# Tracing an antibody interface on a Mesorhizobium DUF7352 protein

The surface covered by this antibody Fv ran across neighbouring strands and adjoining loops of a DUF7352 domain-containing protein from Mesorhizobium. It offered small nonpolar patches, exposed backbone and scattered charges. All structures and effects on binding described here were computed, and none was tested experimentally.

Target sequence: MGDKLNTIWKFKLSHEAAQSIKVPREYSFLSIGLDRDDHRCIWLMVNADAPPVQLEIIKVATGDRPVPHLGDYLGTISQDGNIWHYFTGPGHAGNTRTSFHYHTRSNG

Starting Fv: VH: EVQLVESGGGLVQPGGSLRLSCAASGFTLSDYYIHWVRQAPGKGLEWVASIYAKAGYTYYADSVKGRFTISADTSKNTAYLQMNSLRAEDTAVYYCARSNDGYLSSPMAYWGQGTLVTVSS VL: DIQMTQSPSSLSASVGDRVTITCRASQSISNFLAWYQQKPGKAPKLLIYSADDLQSGVPSRFSGSRSGTDFTLTISSLQPEDFATYYCQQSYIYYALTFGQGTKVEIK

Modelled complex:
Amino acid sequence: MGDKLNTIWKFKLSHEAAQSIKVPREYSFLSIGLDRDDHRCIWLMVNADAPPVQLEIIKVATGDRPVPHLGDYLGTISQDGNIWHYFTGPGHAGNTRTSFHYHTRSNG
Amino acid sequence: EVQLVESGGGLVQPGGSLRLSCAASGFTLSDYYIHWVRQAPGKGLEWVASIYAKAGYTYYADSVKGRFTISADTSKNTAYLQMNSLRAEDTAVYYCARSNDGYLSSPMAYWGQGTLVTVSS
Amino acid sequence: DIQMTQSPSSLSASVGDRVTITCRASQSISNFLAWYQQKPGKAPKLLIYSADDLQSGVPSRFSGSRSGTDFTLTISSLQPEDFATYYCQQSYIYYALTFGQGTKVEIK
Repeated sequence: MGDKLNTIWKFKLSHEAAQSIKVPREYSFLSIGLDRDDHRCIWLMVNADAPPVQLEIIKVATGDRPVPHLGDYLGTISQDGNIWHYFTGPGHAGNTRTSFHYHTRSNG
Repeated sequence: EVQLVESGGGLVQPGGSLRLSCAASGFTLSDYYIHWVRQAPGKGLEWVASIYAKAGYTYYADSVKGRFTISADTSKNTAYLQMNSLRAEDTAVYYCARSNDGYLSSPMAYWGQGTLVTVSS
Repeated sequence: DIQMTQSPSSLSASVGDRVTITCRASQSISNFLAWYQQKPGKAPKLLIYSADDLQSGVPSRFSGSRSGTDFTLTISSLQPEDFATYYCQQSYIYYALTFGQGTKVEIK
């Protein structure tokens, strides 16, 4: 196991209302937005040596019917006249993969 | 090792009630989704209800809403399915299942042996 | 609700054959698809999750794939112990999970 979050990785997001992406199990959320090429992306501080896990991401449009039990809010992307709100999925609610706090607080 | 053991099945008349138990061992129940899935004789699998006790989330299939209640007792590491107003079409083997490692809510990685519920006059 | 339609409903094959079972979702479900195997008198067993991820302890002759809303379970070389019924299951709508109707595989 690596001892700390040691880099920042970008992960491209699909256009789907829900998706799951493979990320290092030791990560902390940094930001969500558009890259230089207008791709929707999420940036995570990661331990690059950690084994992968699935991160669920849910996209909700302004005015959509509510879905039950979304996870943590990640941010909002405005693109081409659309406003998209992103959350982690229901399996992450109250149980985030923020081992980052352990490793960044190793002296705490 | 991860184990799930269902109990509480039996014969009951229409309109009656039963409570099923899903005793978990080898893991902390509240850290995972627990699902109830049923299978009528000779038929396929049908999802019934789910609970994520850590966050207090519950979900129900439309066919059981208002009649069934899923719950958990974390001190006993056990999930329950309270089934009220039972109907003949509720006759099935009832399985409990646990979500996969890696915090995914829905892939059902571990299953119990099932308990038979028969609703008949 | 999302309807999951499996085909074929049953098939017969010989040991060593390549077997393909398909599952079609009534709408996009991203990669939120699992495959289960169930032998008579036994509980289901998870084979594949996230459309193409092999569950730990499952033989590598099993694989999954996705093309749009069509999902495929492949057994590269059928073994006698693979006699079973196979179910797909969507979790895109995580609060209303649905299974396909099943595909029975018989060994000649």

Numbering is sequential along each chain. Antibody residues are marked HC (heavy chain) or LC (light chain), and unmarked residues belong to the target.

At the start, LC Phe32 and LC Tyr92 rested against Ala18, while LC Arg66 and LC Asp53 formed salt bridges with Glu16 and Lys22. LC Tyr94 lay against Pro68 and Pro90, and heavy-chain tyrosines covered His69 and the loop around Gly91. Each design was built on the baseline, the best sequence up to that point, and compared with it.

## 1. HC Tyr52Gly and LC Asp53Asn

These replacements were predicted to weaken binding. HC Tyr52 had grazed Pro90, Gly91, Ala93 and Asn95, and LC Asp53 had paired with Lys22. Removing a ring and neutralising a charge could each have cost something, but the variant could not be placed reliably on the target. The starting sequence remained the baseline.

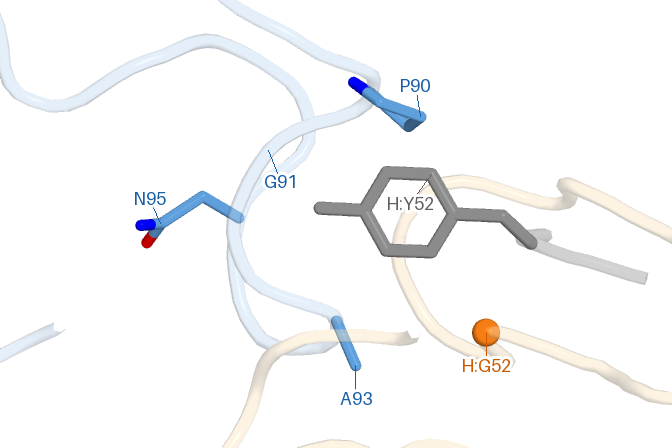
HC Tyr52Gly beside Pro90, Gly91, Ala93 and Asn95, with the old side chain in gray, the new in orange and target residues in blue. The close-ups each come from a single predicted structure, whose polar contacts are dashed; the text goes by what most predictions agree on, which may be fewer bonds.

## 2. HC Asp31Thr and LC Ile93Pro

With this pair, the modelled interaction got stronger. Neither original residue had held a steady contact. In the shifted pose, LC Pro93 nestled against Ala18 and Ile58, and the HC Thr31 backbone hydrogen-bonded to Asn95, while HC Lys54 lost its bond there. Proline's compact, rigid ring plausibly suited the nonpolar patch, though either replacement could have helped. Both were carried forward.

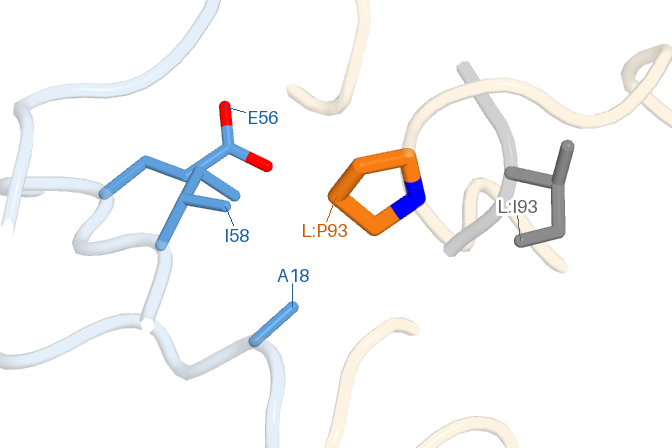
LC Ile93Pro with Ala18, Glu56 and Ile58.

## 3. HC Ser105Ala and HC Ser106Gly

This design scored above the baseline and replaced it. HC Ser105 had hydrogen-bonded to Glu56, whereas alanine only brushed Gly91; HC position 106 lost its faint contact with Gln54. As the pose moved, HC Tyr103 left Glu56 and Gly89 and reached Val53, HC Leu104 met Gln54, and LC Asn31 gained a bond to Ser20. The smaller residues may have let the loop settle more favourably.

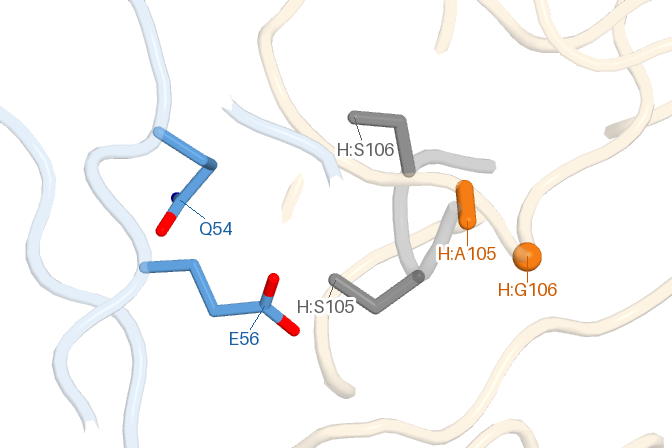
HC Ser105Ala and HC Ser106Gly with Gln54 and Glu56.

## 4. HC Gly102Glu

This single replacement was predicted to strengthen binding and joined the baseline. Glycine had skimmed Val53, and glutamate, after a shift in pose, skimmed Gly91. LC Ser50 and LC Asp53 both lost contact with Gln54, so the contacts did not explain the gain.

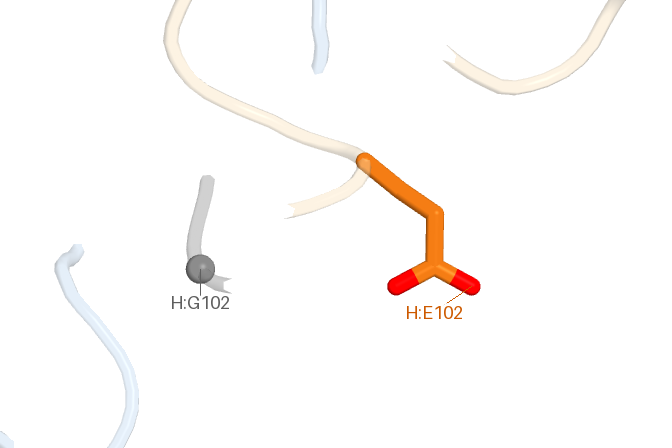
HC Gly102Glu, with the old binder laid onto the new pose and no target residue near enough to draw.

## 5. LC Pro93Ile and LC Tyr94Met

The design scored far below the baseline and was dropped. LC Pro93 had fitted against Ala18, Glu56 and Ile58. LC Tyr94 had covered Ile58, Val67 and Pro68 and hydrogen-bonded to the His69 backbone. No dependable pose emerged, but replacing both rings probably disrupted this packing, and methionine could not supply a hydroxyl.

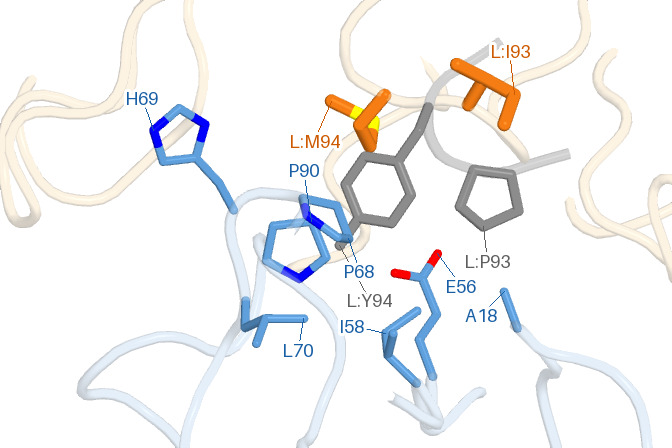
LC Pro93Ile and LC Tyr94Met with Ala18, Ile58, Pro68, His69 and nearby residues.

## 6. HC Tyr103Thr and LC Tyr92Asn

Predicted binding weakened sharply, and the baseline stood. HC Tyr103 had leaned on Val53 and His92, while LC Tyr92 had covered Ala18 and bonded to its backbone. The variant's placement was too uncertain to read. Short polar side chains presumably covered these patches poorly, although the two effects could not be separated.

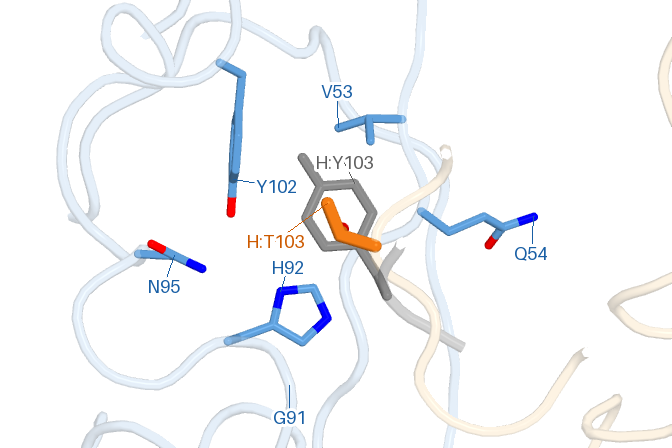
HC Tyr103Thr with Val53, Gln54, His92 and neighbouring residues.

## 7. HC Tyr57Gly and LC Tyr94Phe

Here the modelled interaction got weaker, so neither replacement was kept. HC Tyr57 had lain against His69 and Pro90, but glycine only grazed His69. LC Phe94 retained Ile58 and Pro68 while losing Val67 and the bond to the His69 backbone. In the shifted pose, a new bond from HC Lys54 to the Gly91 backbone apparently could not offset the missing ring and hydroxyl.

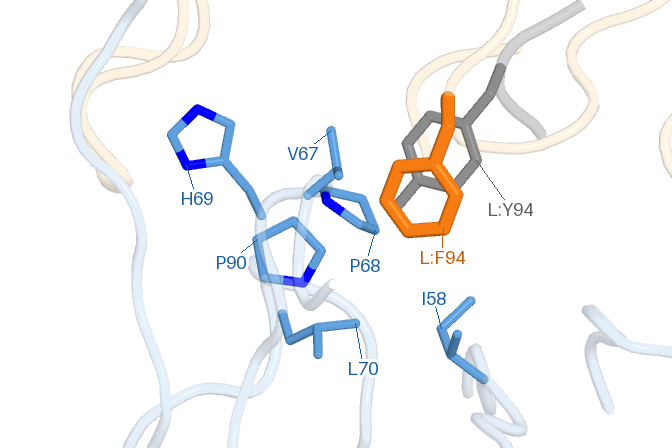
LC Tyr94Phe with Ile58, Val67, Pro68, His69, Leu70 and Pro90.

## 8. LC Leu97Trp

Tryptophan scored below leucine and was set aside. Neither touched the target steadily, so the added bulk probably acted indirectly. The pose shifted: HC Tyr33 and HC Tyr52 gained bonds to the backbone of Pro90 and Ala93, respectively, but LC Asn31 lost its bond to the Ser20 backbone and LC Tyr94 left Val67.

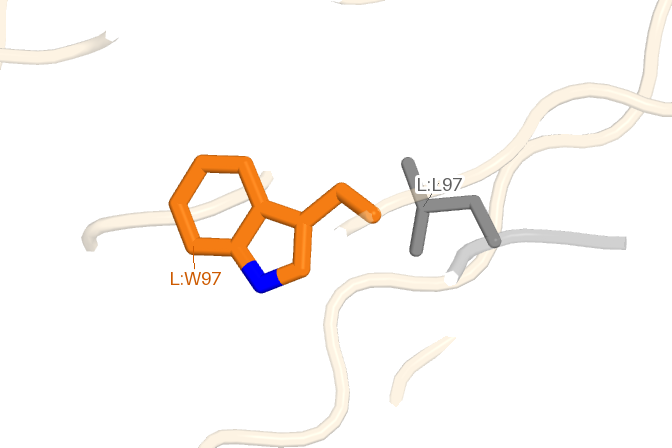
LC Leu97Trp, with no target residue close enough to show.

## 9. LC Tyr92Ser and LC Pro93Ala

Together these were predicted to weaken binding greatly, and they were discarded. LC Ser92 scarcely reached Ala18 and lost the backbone bond, while LC Ala93 held none of proline's contacts. LC Tyr94 also traded Ile58 for Pro90. Although LC Tyr95 gained Val67 and Pro68, the smaller side chains seemingly left the Ala18–Ile58 patch underfilled.

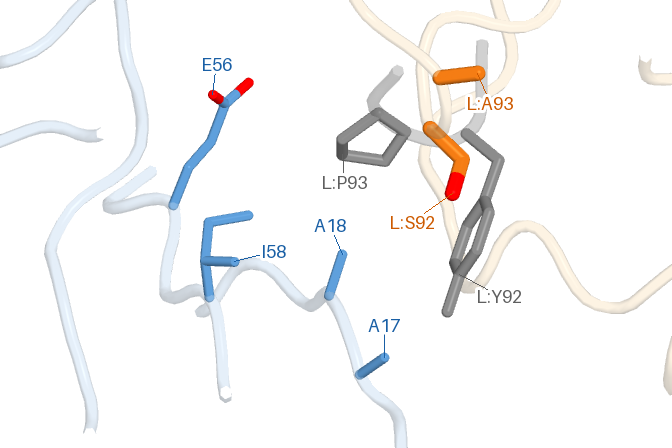
LC Tyr92Ser and LC Pro93Ala with Ala17, Ala18, Glu56 and Ile58.

## 10. HC Glu102Ser, HC Tyr103Gln, LC Ser30Lys and LC Phe32His

This combination scored far below the baseline and was not retained. The antibody took a different pose, with HC Ser102 against Trp84, HC Gln103 bonded to Arg40 and Tyr86, and LC Lys30 and LC His32 engaging Asp38. Gone were the LC Ser30 bond to Glu16 and the broad LC Phe32 contact with Ala18, Gln19, Ser20 and Glu56. The new polar contacts appeared a poor substitute.

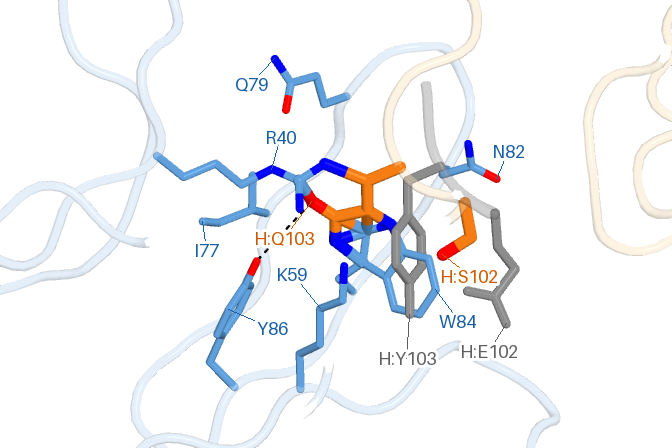
HC Glu102Ser and HC Tyr103Gln near Arg40, Trp84 and Tyr86, with the old binder laid onto the new pose.

## 11. HC Tyr103Asn and LC Tyr94Lys

The modelled interaction became much weaker, leaving the baseline unchanged. In a shifted pose, HC Asn103 kept His92 and bonded to Asn95 but no longer reached Val53. Of the former tyrosine's partners, LC Lys94 kept only Pro68. Both positions gave up nonpolar contact, which may have outweighed the new bond.

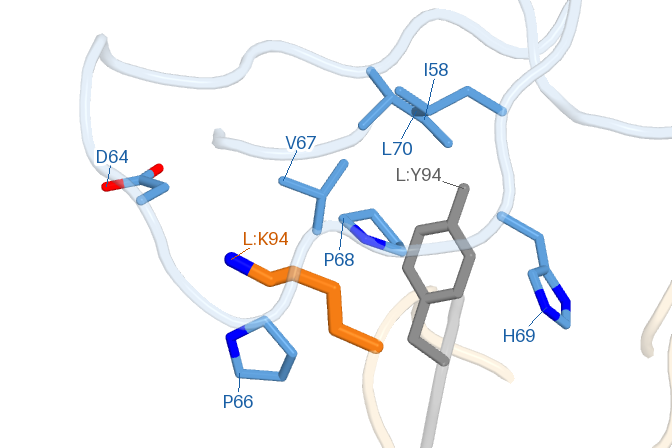
LC Tyr94Lys with Ile58, Val67, Pro68, His69 and surrounding residues.

## 12. HC Leu104Val and LC Ser30Tyr

This design scored about level with the baseline, which was kept. HC Val104 preserved leucine's contacts with Gln54 and Glu56. LC Tyr30 exchanged a hydrogen bond to Glu16 for packing against Ser14, Glu16 and Gln19. As the pose adjusted, HC Asp101 engaged Val53 and Gln54, while LC Tyr92 lost its Ala18 bond. Gains and losses may have cancelled.

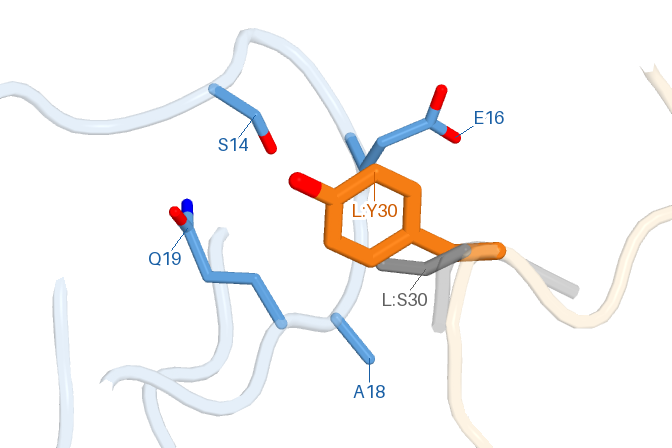
LC Ser30Tyr with Ser14, Glu16, Ala18 and Gln19.

## 13. LC Ser30Tyr and LC Pro93Tyr

Binding was predicted to weaken severely, and the pair was rejected. No credible pose was found to show what became of the contacts from LC Ser30 to Glu16 or from LC Pro93 to Ala18, Glu56 and Ile58. Because LC Tyr30 had been tolerated in design 12, LC Tyr93 was the likelier cause, perhaps being too large for proline's niche.

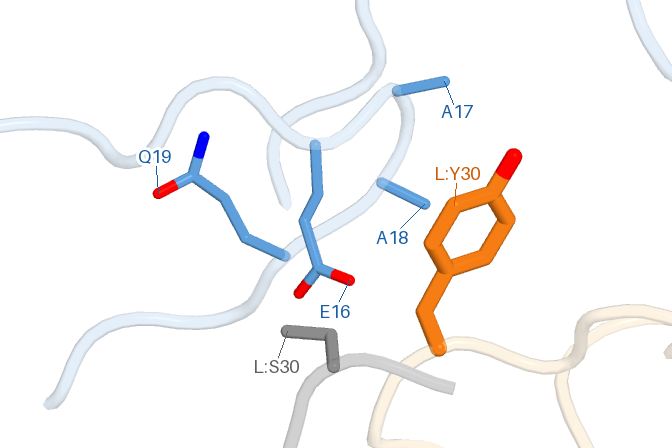
LC Ser30Tyr with Glu16, Ala17, Ala18 and Gln19.

## 14. HC Tyr103Phe and LC Tyr92Ser

These replacements scored far below the baseline and were left behind. With the pose shifted, HC Phe103 retained His92 but lost Val53. LC Ser92 again made only glancing contact with Ala18, and LC Asn31 again lost its Ser20 backbone bond. The echo of design 9 suggested that LC Tyr92 mattered, without isolating it.

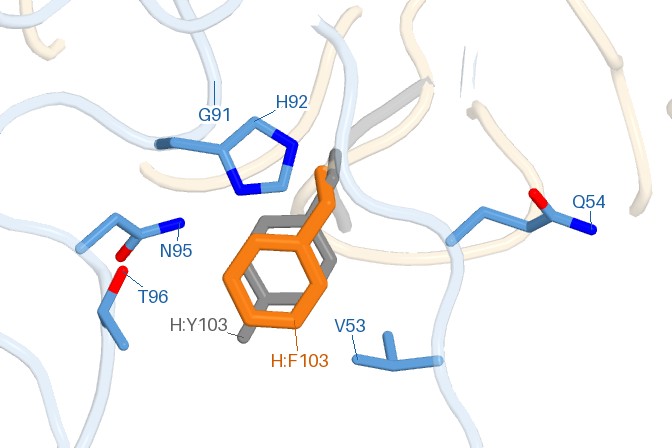
HC Tyr103Phe with Val53, Gln54, His92 and adjacent residues.

## 15. HC Tyr52Lys, HC Tyr57Ile, HC Tyr103Met and HC Leu104Ala

The modelled interaction got stronger, and all four replacements entered the baseline. HC Lys52 kept tyrosine's contact with Gly91 and added a bond to its backbone. HC Met103 retained Val53 and His92, reached Tyr27, and bonded to His92 through its own backbone. HC Ile57 kept only Pro90, and HC Ala104 only Gln54.

The pose shifted, bringing HC Asp101 to Val53 and Gln54 but costing the bonds from LC Ser28 to Glu16 and LC Tyr92 to Ala18. Flexible methionine may have fitted better than a rigid ring, though no single replacement could be credited.

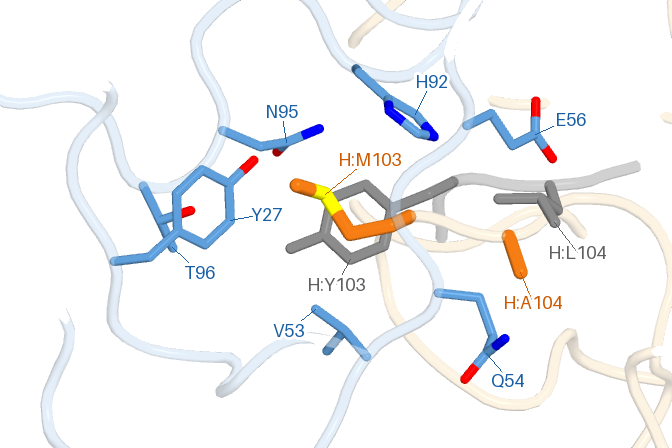
HC Tyr103Met and HC Leu104Ala with Tyr27, Val53, Gln54, Glu56, His92, Asn95 and Thr96.

## What the target wants from a binder

Design 15 was the best overall, combining its replacements with those of designs 2, 3 and 4. It scored far above the start, with moderate confidence in its predicted interface.

Final Fv: VH: EVQLVESGGGLVQPGGSLRLSCAASGFTLSTYYIHWVRQAPGKGLEWVASIKAKAGITYYADSVKGRFTISADTSKNTAYLQMNSLRAEDTAVYYCARSNDEMAAGPMAYWGQGTLVTVSS VL: DIQMTQSPSSLSASVGDRVTITCRASQSISNFLAWYQQKPGKAPKLLIYSADDLQSGVPSRFSGSRSGTDFTLTISSLQPEDFATYYCQQSYPYYALTFGQGTKVEIK

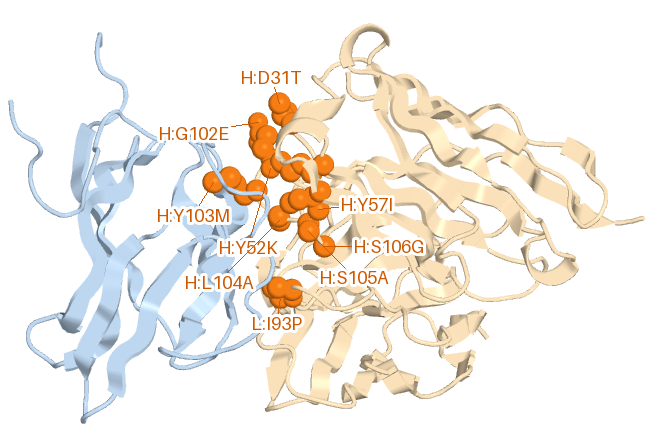
The final complex, with the target in pale blue, the binder in pale orange and side chains that differ from the start as orange spheres.

The predictions favoured a light chain with aromatic LC Phe32 and LC Tyr92 over Ala18, compact LC Pro93 against Ala18 and Ile58, and LC Tyr94 along Pro68, His69 and Pro90. In the heavy chain, they favoured flexible, nonpolar HC Met103 among Tyr27, Val53 and His92, a hydrogen-bond donor such as HC Lys52 at the Gly91 backbone, and small residues at HC 104–106.

Complementary charges completed the final model: LC Arg66 with Glu16, LC Asp53 with Lys22, and HC Glu102 with Arg25.

The predictions argued against replacing LC residues 92–94, adding bulk at LC 97, putting glycine at HC 52 or 57, or using small polar side chains at HC 103. Most of these were tried only in combination, so the evidence spoke more firmly about patches than about individual residues.